Engineer: The target is protein-lysine N-methyltransferase EEF2KMT isoform X1 from Nicrophorus vespilloides, possibly just one domain of it.

Target sequence: MCDKQLEVIKKQFFCGVPVTEIDWKDFLEHLSWEDQELFIQQTVDSSDNILHPLRVSYQKAFVKYVLDRLGTSEAVHDVVYNAFGRLVATPNTGDSFKHYRVSEQLNLILKENANFISEGTTGLCTWQAGIALAEWCVQNQEIFKGKTLHLAQKLRKS

Starting minibinder: GATEAFIALVRSMKGVSDVEHRKDPDSPNHTLTFKVRDGDDTYTITLTFQLVDDGKSVVITGLRVVRDN

Structure prediction before any mutation:
């Protein structure tokens, strides 16, 4: 399994890059049975995602995409099916988070519906201000150039 | 550490000044308070955050924005 490509995919997953925009290249086409377990353990089943989960609907779309690309193979690891089953059974409610690897020294975790309070302006008091911070942190990284960051689009409406 | 890296990041943002950091002695909460100039408007922003993952990750849990003018 290509460790450099895995790190790119992980960074894009954790900050919620739309699944079809993730830089998969040929990663899934060459993902061995053993590496499928590692991949799931480092994404949807990772401690980072368990403790500060991304939106459940995004995680379902991510695993569905993976299954669709692997599902014609008889060697699909049970961990992938188990992850999808868990996500299907999980209500799309509660808090959700996005994770931004800014540097080796800093990982930012943004709670999407944090308690944002405004006095004198609605445009800067919402979670959009938290999104502007997160977008600025990642916009200088090559792996995000040209990618849609879902929440960044809402900041431009103010 | 992550706190110092986060403070440096905020200080580098366009229009940001007067960045001050405080750790609440009675809770896991930290705050950054700073000003943002956006055209003719100035805002005072207070970010609430916590450190997780043995101090390697910053969780932003709250944001308060006050328009100064």
């Amino acid at each position: 399994m290509c460790d450099k490509q895995l790190e790119v995919i992980k960074k894009q997953f954790f900050c919620g890059v739309p699944v079809t925009e993730i830089d998969w290249k040929d990663f899934l086409e060459h993902l061995s049975w053993e590496d499928q377990e590692l991949f799931i353990q480092q994404t949807v089943d990772s401690s980072d995602n368990i403790l500060h989960p991304l939106r459940v609907s995004y995680q379902k779309a991510f695993v569905k995409y993976v299954l669709d690309r692997l599902g014609t193979s008889e060697a699909v690891h049970d961990v992938v099916y188990n992850a999808f089953g868990r996500l299907v059974a999980t209500p799309n409610t509660g808090d959700s988070f996005k994770h931004y690897r800014v540097s080796e020294q800093l990982n930012l975790i943004l709670k999407e519906n944090a308690n944002f309070i405004s006095e004198g302006t609605t445009g800067l008091c919402t979670w959009q201000a938290g999104i502007a911070l997160a977008e600025w942190c990642v916009q200088n990284q090559e792996i995000f150039k040209g990618k849609t960051l879902h929440l960044a689009q809402k900041l431009r409406k103010s | 550490g992550a706190t110092e890296a986060f403070i440096a990041l905020v200080r580098s943002m366009k229009g940001v000044s007067d960045v001050e950091h405080r750790k609440d002695p009675d809770s896991p909460n930290h705050t950054l308070t700073f000003k943002v100039r956006d055209g003719d408007d100035t805002y005072t922003i207070t970010l609430t955050f916590q450190l997780v993952d043995d101090g390697k990750s910053v969780v932003i849990t709250g944001l308060r924005v006050v328009r100064d003018n």

Analyst: Every structure and binding outcome here is computed, not measured.

Engineer: Does F6->V, in the binder's first helix, help or hurt binding?

Analyst: It hurts, in the prediction. F6 rests against target L106 and L108, whereas the smaller valine reaches only L106. Binder L9 also loses target W136, and binder S57 its hydrogen bond to target N107. The parent sequence keeps F6.

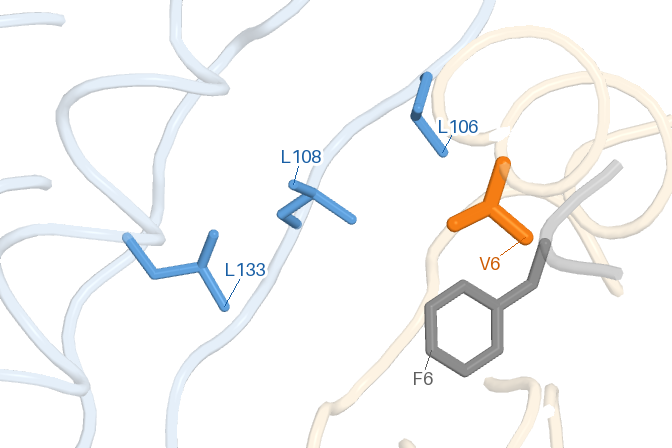
F6->V beside target L106, L108 and L133, with the old side chain gray, the new one orange and target residues blue. The close-ups each come from a single predicted structure, whose polar contacts are dashed; the text counts only contacts that most of the models share.

Engineer: Would V65->W, in the binder's fourth strand, bind better or worse than the parent sequence?

Analyst: About the same, by the model, so V65 stays. Valine touches target C125 and makes backbone hydrogen bonds to I117 and E119. Tryptophan trades these for contact with target L155, and binder L63 and R67 lose backbone bonds too. The contacts don't explain why this costs so little.

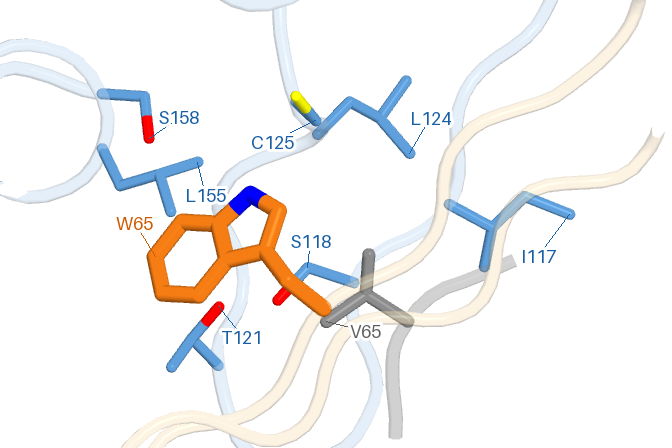
V65->W with target I117, C125 and L155.

Engineer: Is it true that L63->P, in the same strand, would impair recognition?

Analyst: No, predicted recognition holds steady. Leucine bonds through its backbone to target N115 and I117 and lies against F116 and A129. Proline, which has no backbone NH, touches only target T126. Binder D53 also leaves the like-charged target D48, possibly offsetting the loss. The substitution is not kept.

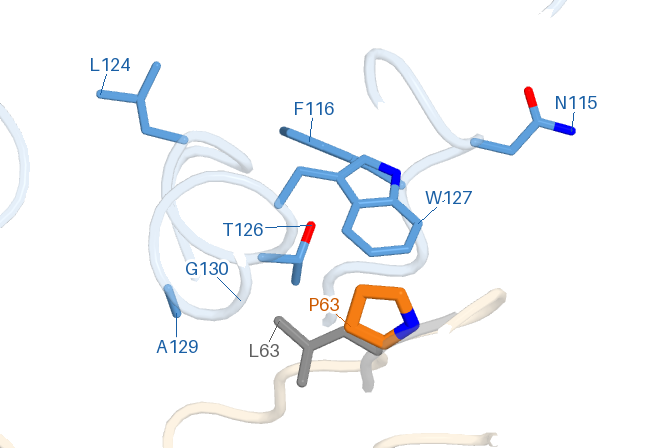
L63->P with target N115, F116, T126 and A129.

Engineer: Would I60->V, also in strand four, strengthen the grip?

Analyst: Yes, the modelled grip strengthens. Both residues touch target L110 and bond to the I109 backbone, but valine adds a backbone bond to K111. The binder shifts, and its L9, M13 and V65 lose hydrophobic contacts. The shorter side chain may let the strands pair more closely. This mutant becomes the parent sequence.

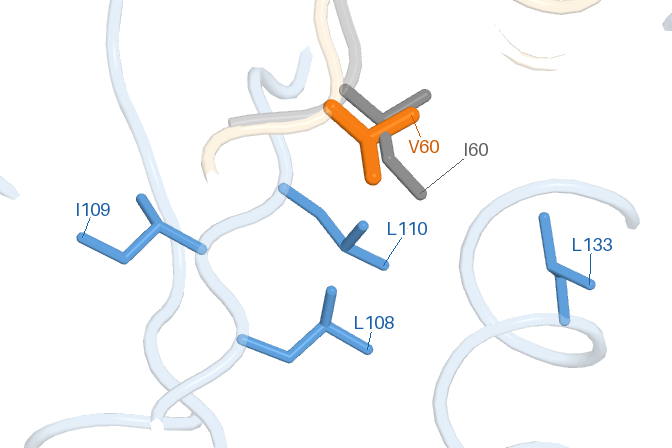
I60->V with target L108, I109 and L110.

Engineer: Suppose we introduce T61->K next door. What happens?

Analyst: Binding is expected to weaken. Threonine makes a backbone hydrogen bond to target N115, while lysine finds no lasting partner and the binder moves. Losing a β-branched residue, which favors strand geometry, may be the reason. T61 stays.

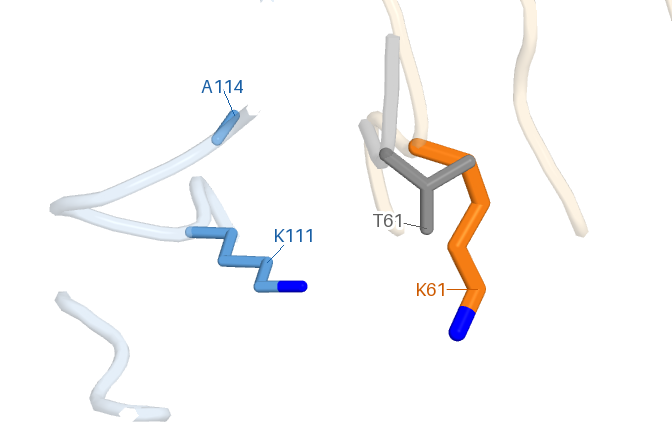
T61->K near target K111 and A114.

Engineer: Does V36->F, in the binder's second strand, help or hurt?

Analyst: Neither, in the prediction. Position 36 has no consistent target contact with either side chain. The binder shifts and its M13 regains target L133, without a clear benefit, so V36 remains.

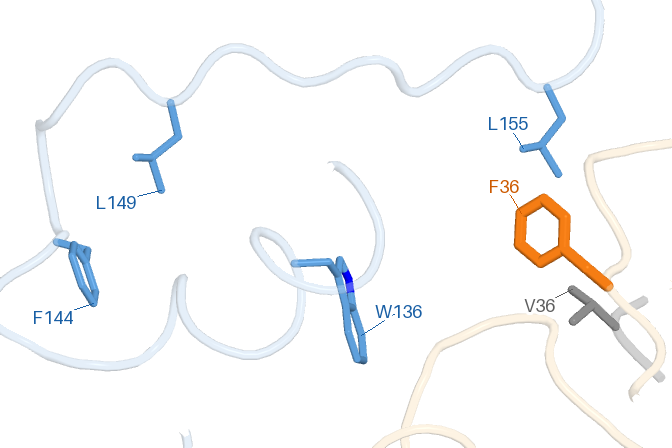
V36->F with target W136, F144, L149 and L155.

Engineer: Would L63->M bind better or worse than the parent sequence?

Analyst: Better, as modelled. Methionine preserves the backbone bonds to target N115 and I117 and the contact with F116, and reaches A129, which leucine no longer touches in this parent. Its flexible chain probably fits between the target's strand and helix more easily. The binder resettles, bringing its M13 against target L133. M63 is carried forward alongside V60.

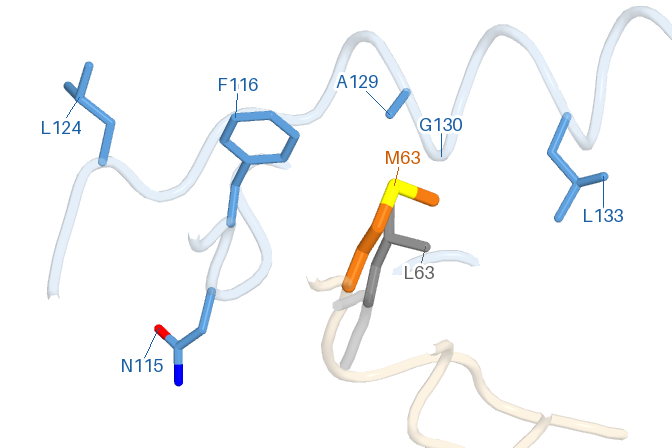
L63->M with target N115, F116, A129 and L133.

Engineer: Would it be true to say V60->I impairs recognition in this background?

Analyst: True, predicted recognition suffers. Isoleucine adds contact with target L108 but gives up the backbone bond to K111. The binder shifts, and its M63 loses the bond to target N115. Strand pairing seems to outweigh extra packing here, and V60 stays.

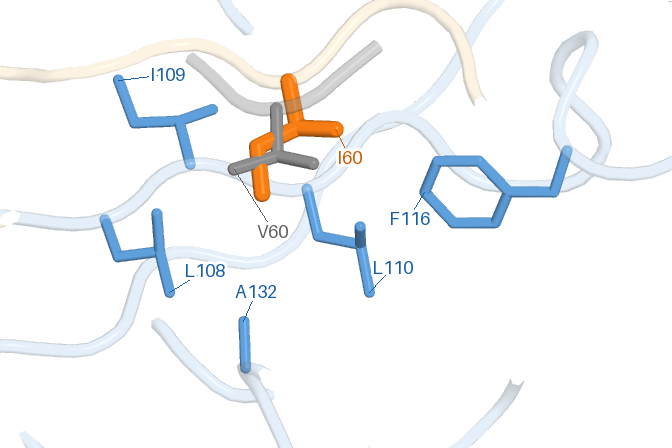
V60->I with target L108, I109 and L110.

Engineer: Would V59->M, in strand four, tighten the grip?

Analyst: No, computed binding stays roughly where it was. Both side chains lie against target F97 and I109, so the longer hydrophobic residue apparently does the same job. The parent sequence is unchanged.

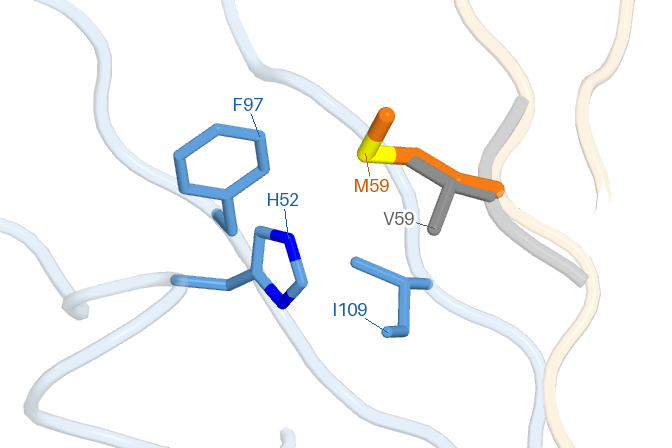
V59->M with target H52, F97 and I109.

Engineer: Suppose we put in V59->E instead?

Analyst: Predicted binding weakens sharply. Glutamate still touches target I109 and hydrogen-bonds to H52, but loses F97. Binder V60 and M63 also lose their backbone bonds to target K111 and N115. Since methionine is tolerated, the likely problem is charge on a hydrophobic patch rather than length. V59 stays.

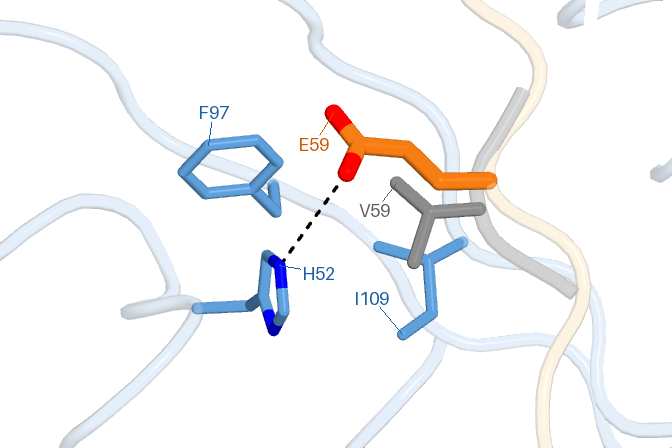
V59->E with target H52, F97 and I109.

Engineer: Does L9->M, in the first helix, help or hurt?

Analyst: Neither, according to the model. Leucine touches target V102 and C137. Methionine keeps V102 and exchanges C137 for L108 and W136, while binder A5 meets target L106. One hydrophobic arrangement seems as good as the other, and L9 is retained.

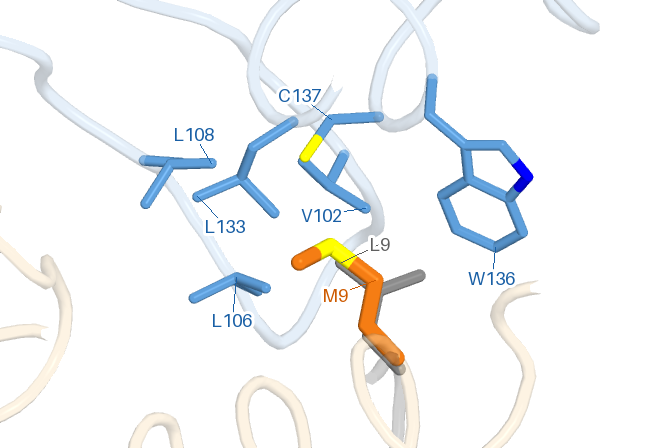
L9->M with target V102, L108, W136 and C137.

Engineer: Is V60->M better or worse than the parent sequence?

Analyst: Worse, in the prediction. Like isoleucine, methionine gains target L108 but loses the backbone bond to K111. Binder R64 also comes off target I117. Both larger residues thus suggest that this position needs a compact side chain, and V60 stays.

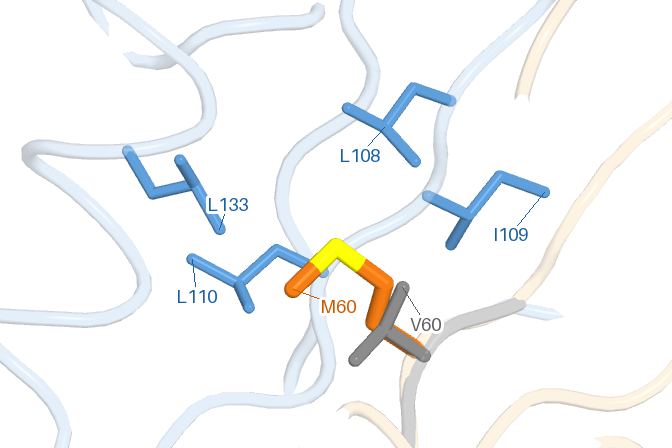
V60->M with target L108, I109 and L110.

Engineer: True or false: F6->I would impair recognition.

Analyst: True, as modelled. Isoleucine, like valine, holds target L106 but misses L108. New contacts from binder A5 to target L106 and binder V65 to target T126 don't compensate. The ring's reach probably matters, so F6 remains.

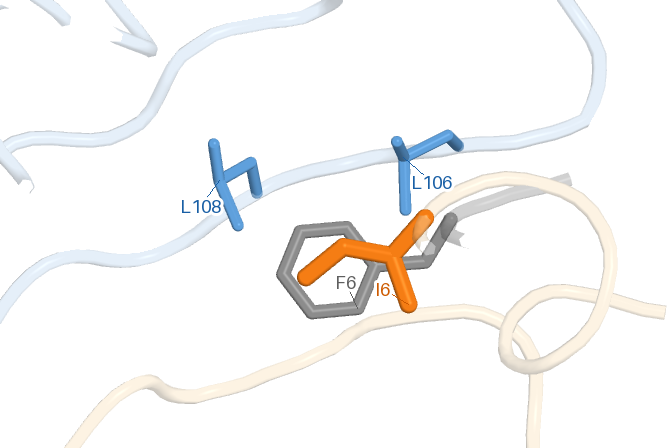
F6->I with target L106 and L108.

Engineer: Would V58->K, in strand four, strengthen the grip?

Analyst: No, the predicted grip is far weaker. The backbone bonds to target N107 and I109 survive, but of the two leucines valine touches, lysine keeps L106 and loses L108. Binder V52 leaves target H52, though binder L9 and M13 gain contacts. A charge among these leucines is probably costly, and V58 stays.

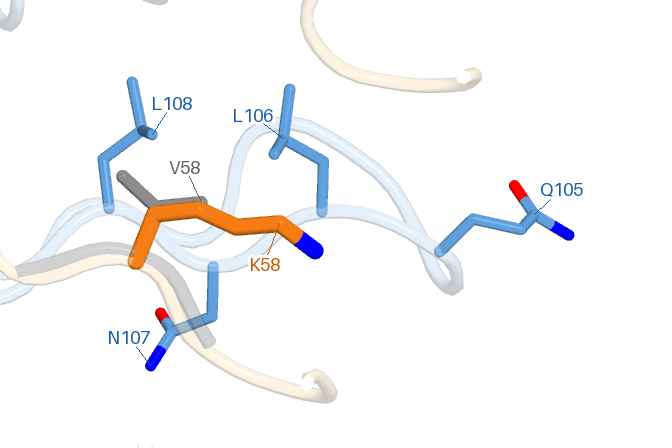
V58->K with target L106, N107 and L108.

Engineer: What would happen with V66->I, toward the end of that strand?

Analyst: Little change is expected. Valine only grazes target E119. Isoleucine makes fuller contact, but a larger hydrocarbon presumably gains little against a charged residue. It is not adopted.

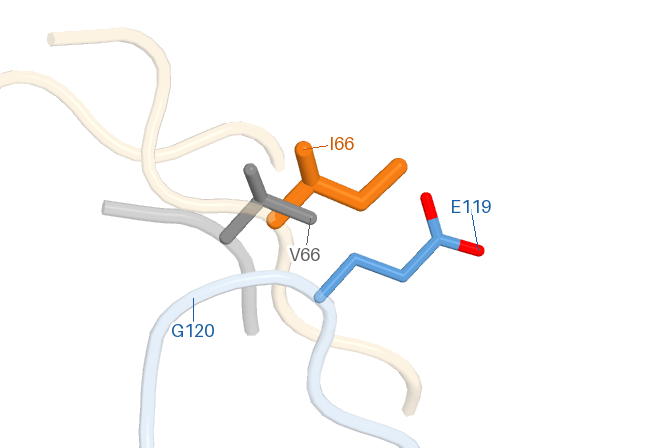
V66->I with target E119 and G120.

Engineer: Does K56->V, in the loop before strand four, help or hurt?

Analyst: It helps, in the prediction. Lysine only brushes target Q105, L106 and N107, while valine settles against Q105 and makes a backbone bond to N107, perhaps extending the strand pairing. Binder A5 and L9 gain target L106, and binder V65 gains target L124, although binder V52 and S57 lose some packing. V56 joins the parent sequence.

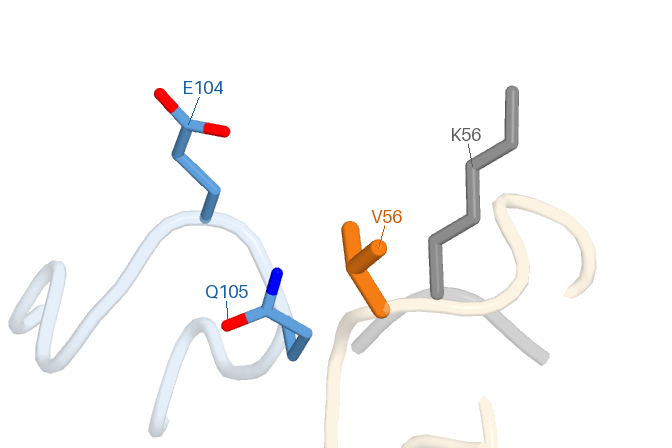
K56->V with target E104 and Q105.

Engineer: Would V66->A bind better or worse?

Analyst: About the same, by the model. Alanine, like valine, scarcely reaches target E119. With larger and smaller residues both neutral, this side chain seems to contribute little. V66 stays.

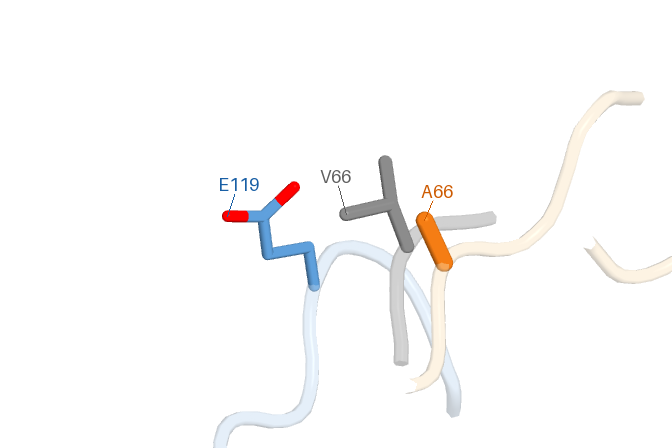
V66->A with target E119.

Engineer: Is it true that G62->V, midway along strand four, would impair recognition?

Analyst: Yes, predicted recognition falls. Glycine lightly touches target A114 and N115, and valine presses against N115 and I117. However, binder V56 loses target Q105, and binder D53 approaches the like-charged target D48. The added bulk, or the loss of glycine's backbone freedom, may disturb the fit further along. G62 stays.

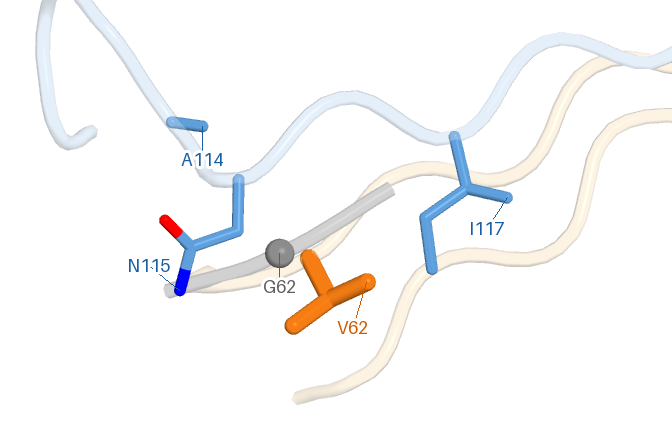
G62->V with target A114, N115 and I117.

Engineer: Which design comes out best overall?

Analyst: The one carrying K56->V/I60->V/L63->M. It is predicted to bind far better than the start, and its interface is modelled with confidence.

Final sequence: GATEAFIALVRSMKGVSDVEHRKDPDSPNHTLTFKVRDGDDTYTITLTFQLVDDGVSVVVTGMRVVRDN

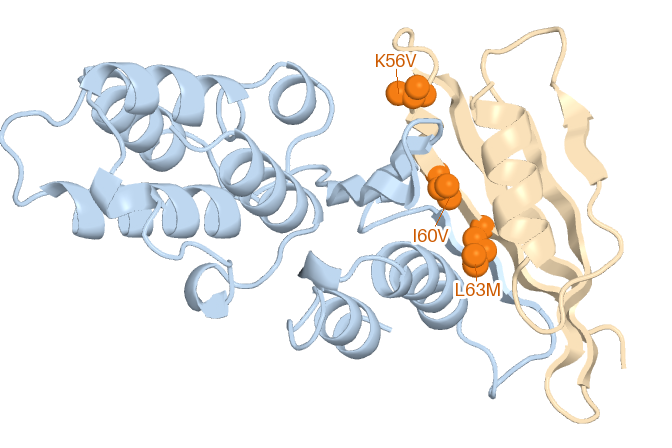
The whole final complex, with the target pale blue, the binder pale orange and side chains that differ from the start as orange spheres.

Engineer: So what does this target want from a binder?

Analyst: The predictions favor a strand that pairs with the target's backbone. Binder V56, V58 and V60 bond along target N107, I109 and K111, and binder M63, V65 and R67 along target N115, I117 and E119. Beside that strand, binder A5, F6, L9 and M13 cover a hydrophobic surface that includes target L106, L108, L133 and W136.

On the binder, they favor phenylalanine at 6, valine at 56, 58 and 60, a hydrophobic residue at 59, threonine at 61, glycine at 62 and flexible methionine at 63. Positions 9, 36, 65 and 66 tolerate the substitutions tried. They disfavor shrinking F6, enlarging V60 or G62, lysine at 61, and above all a charged side chain at 58 or 59.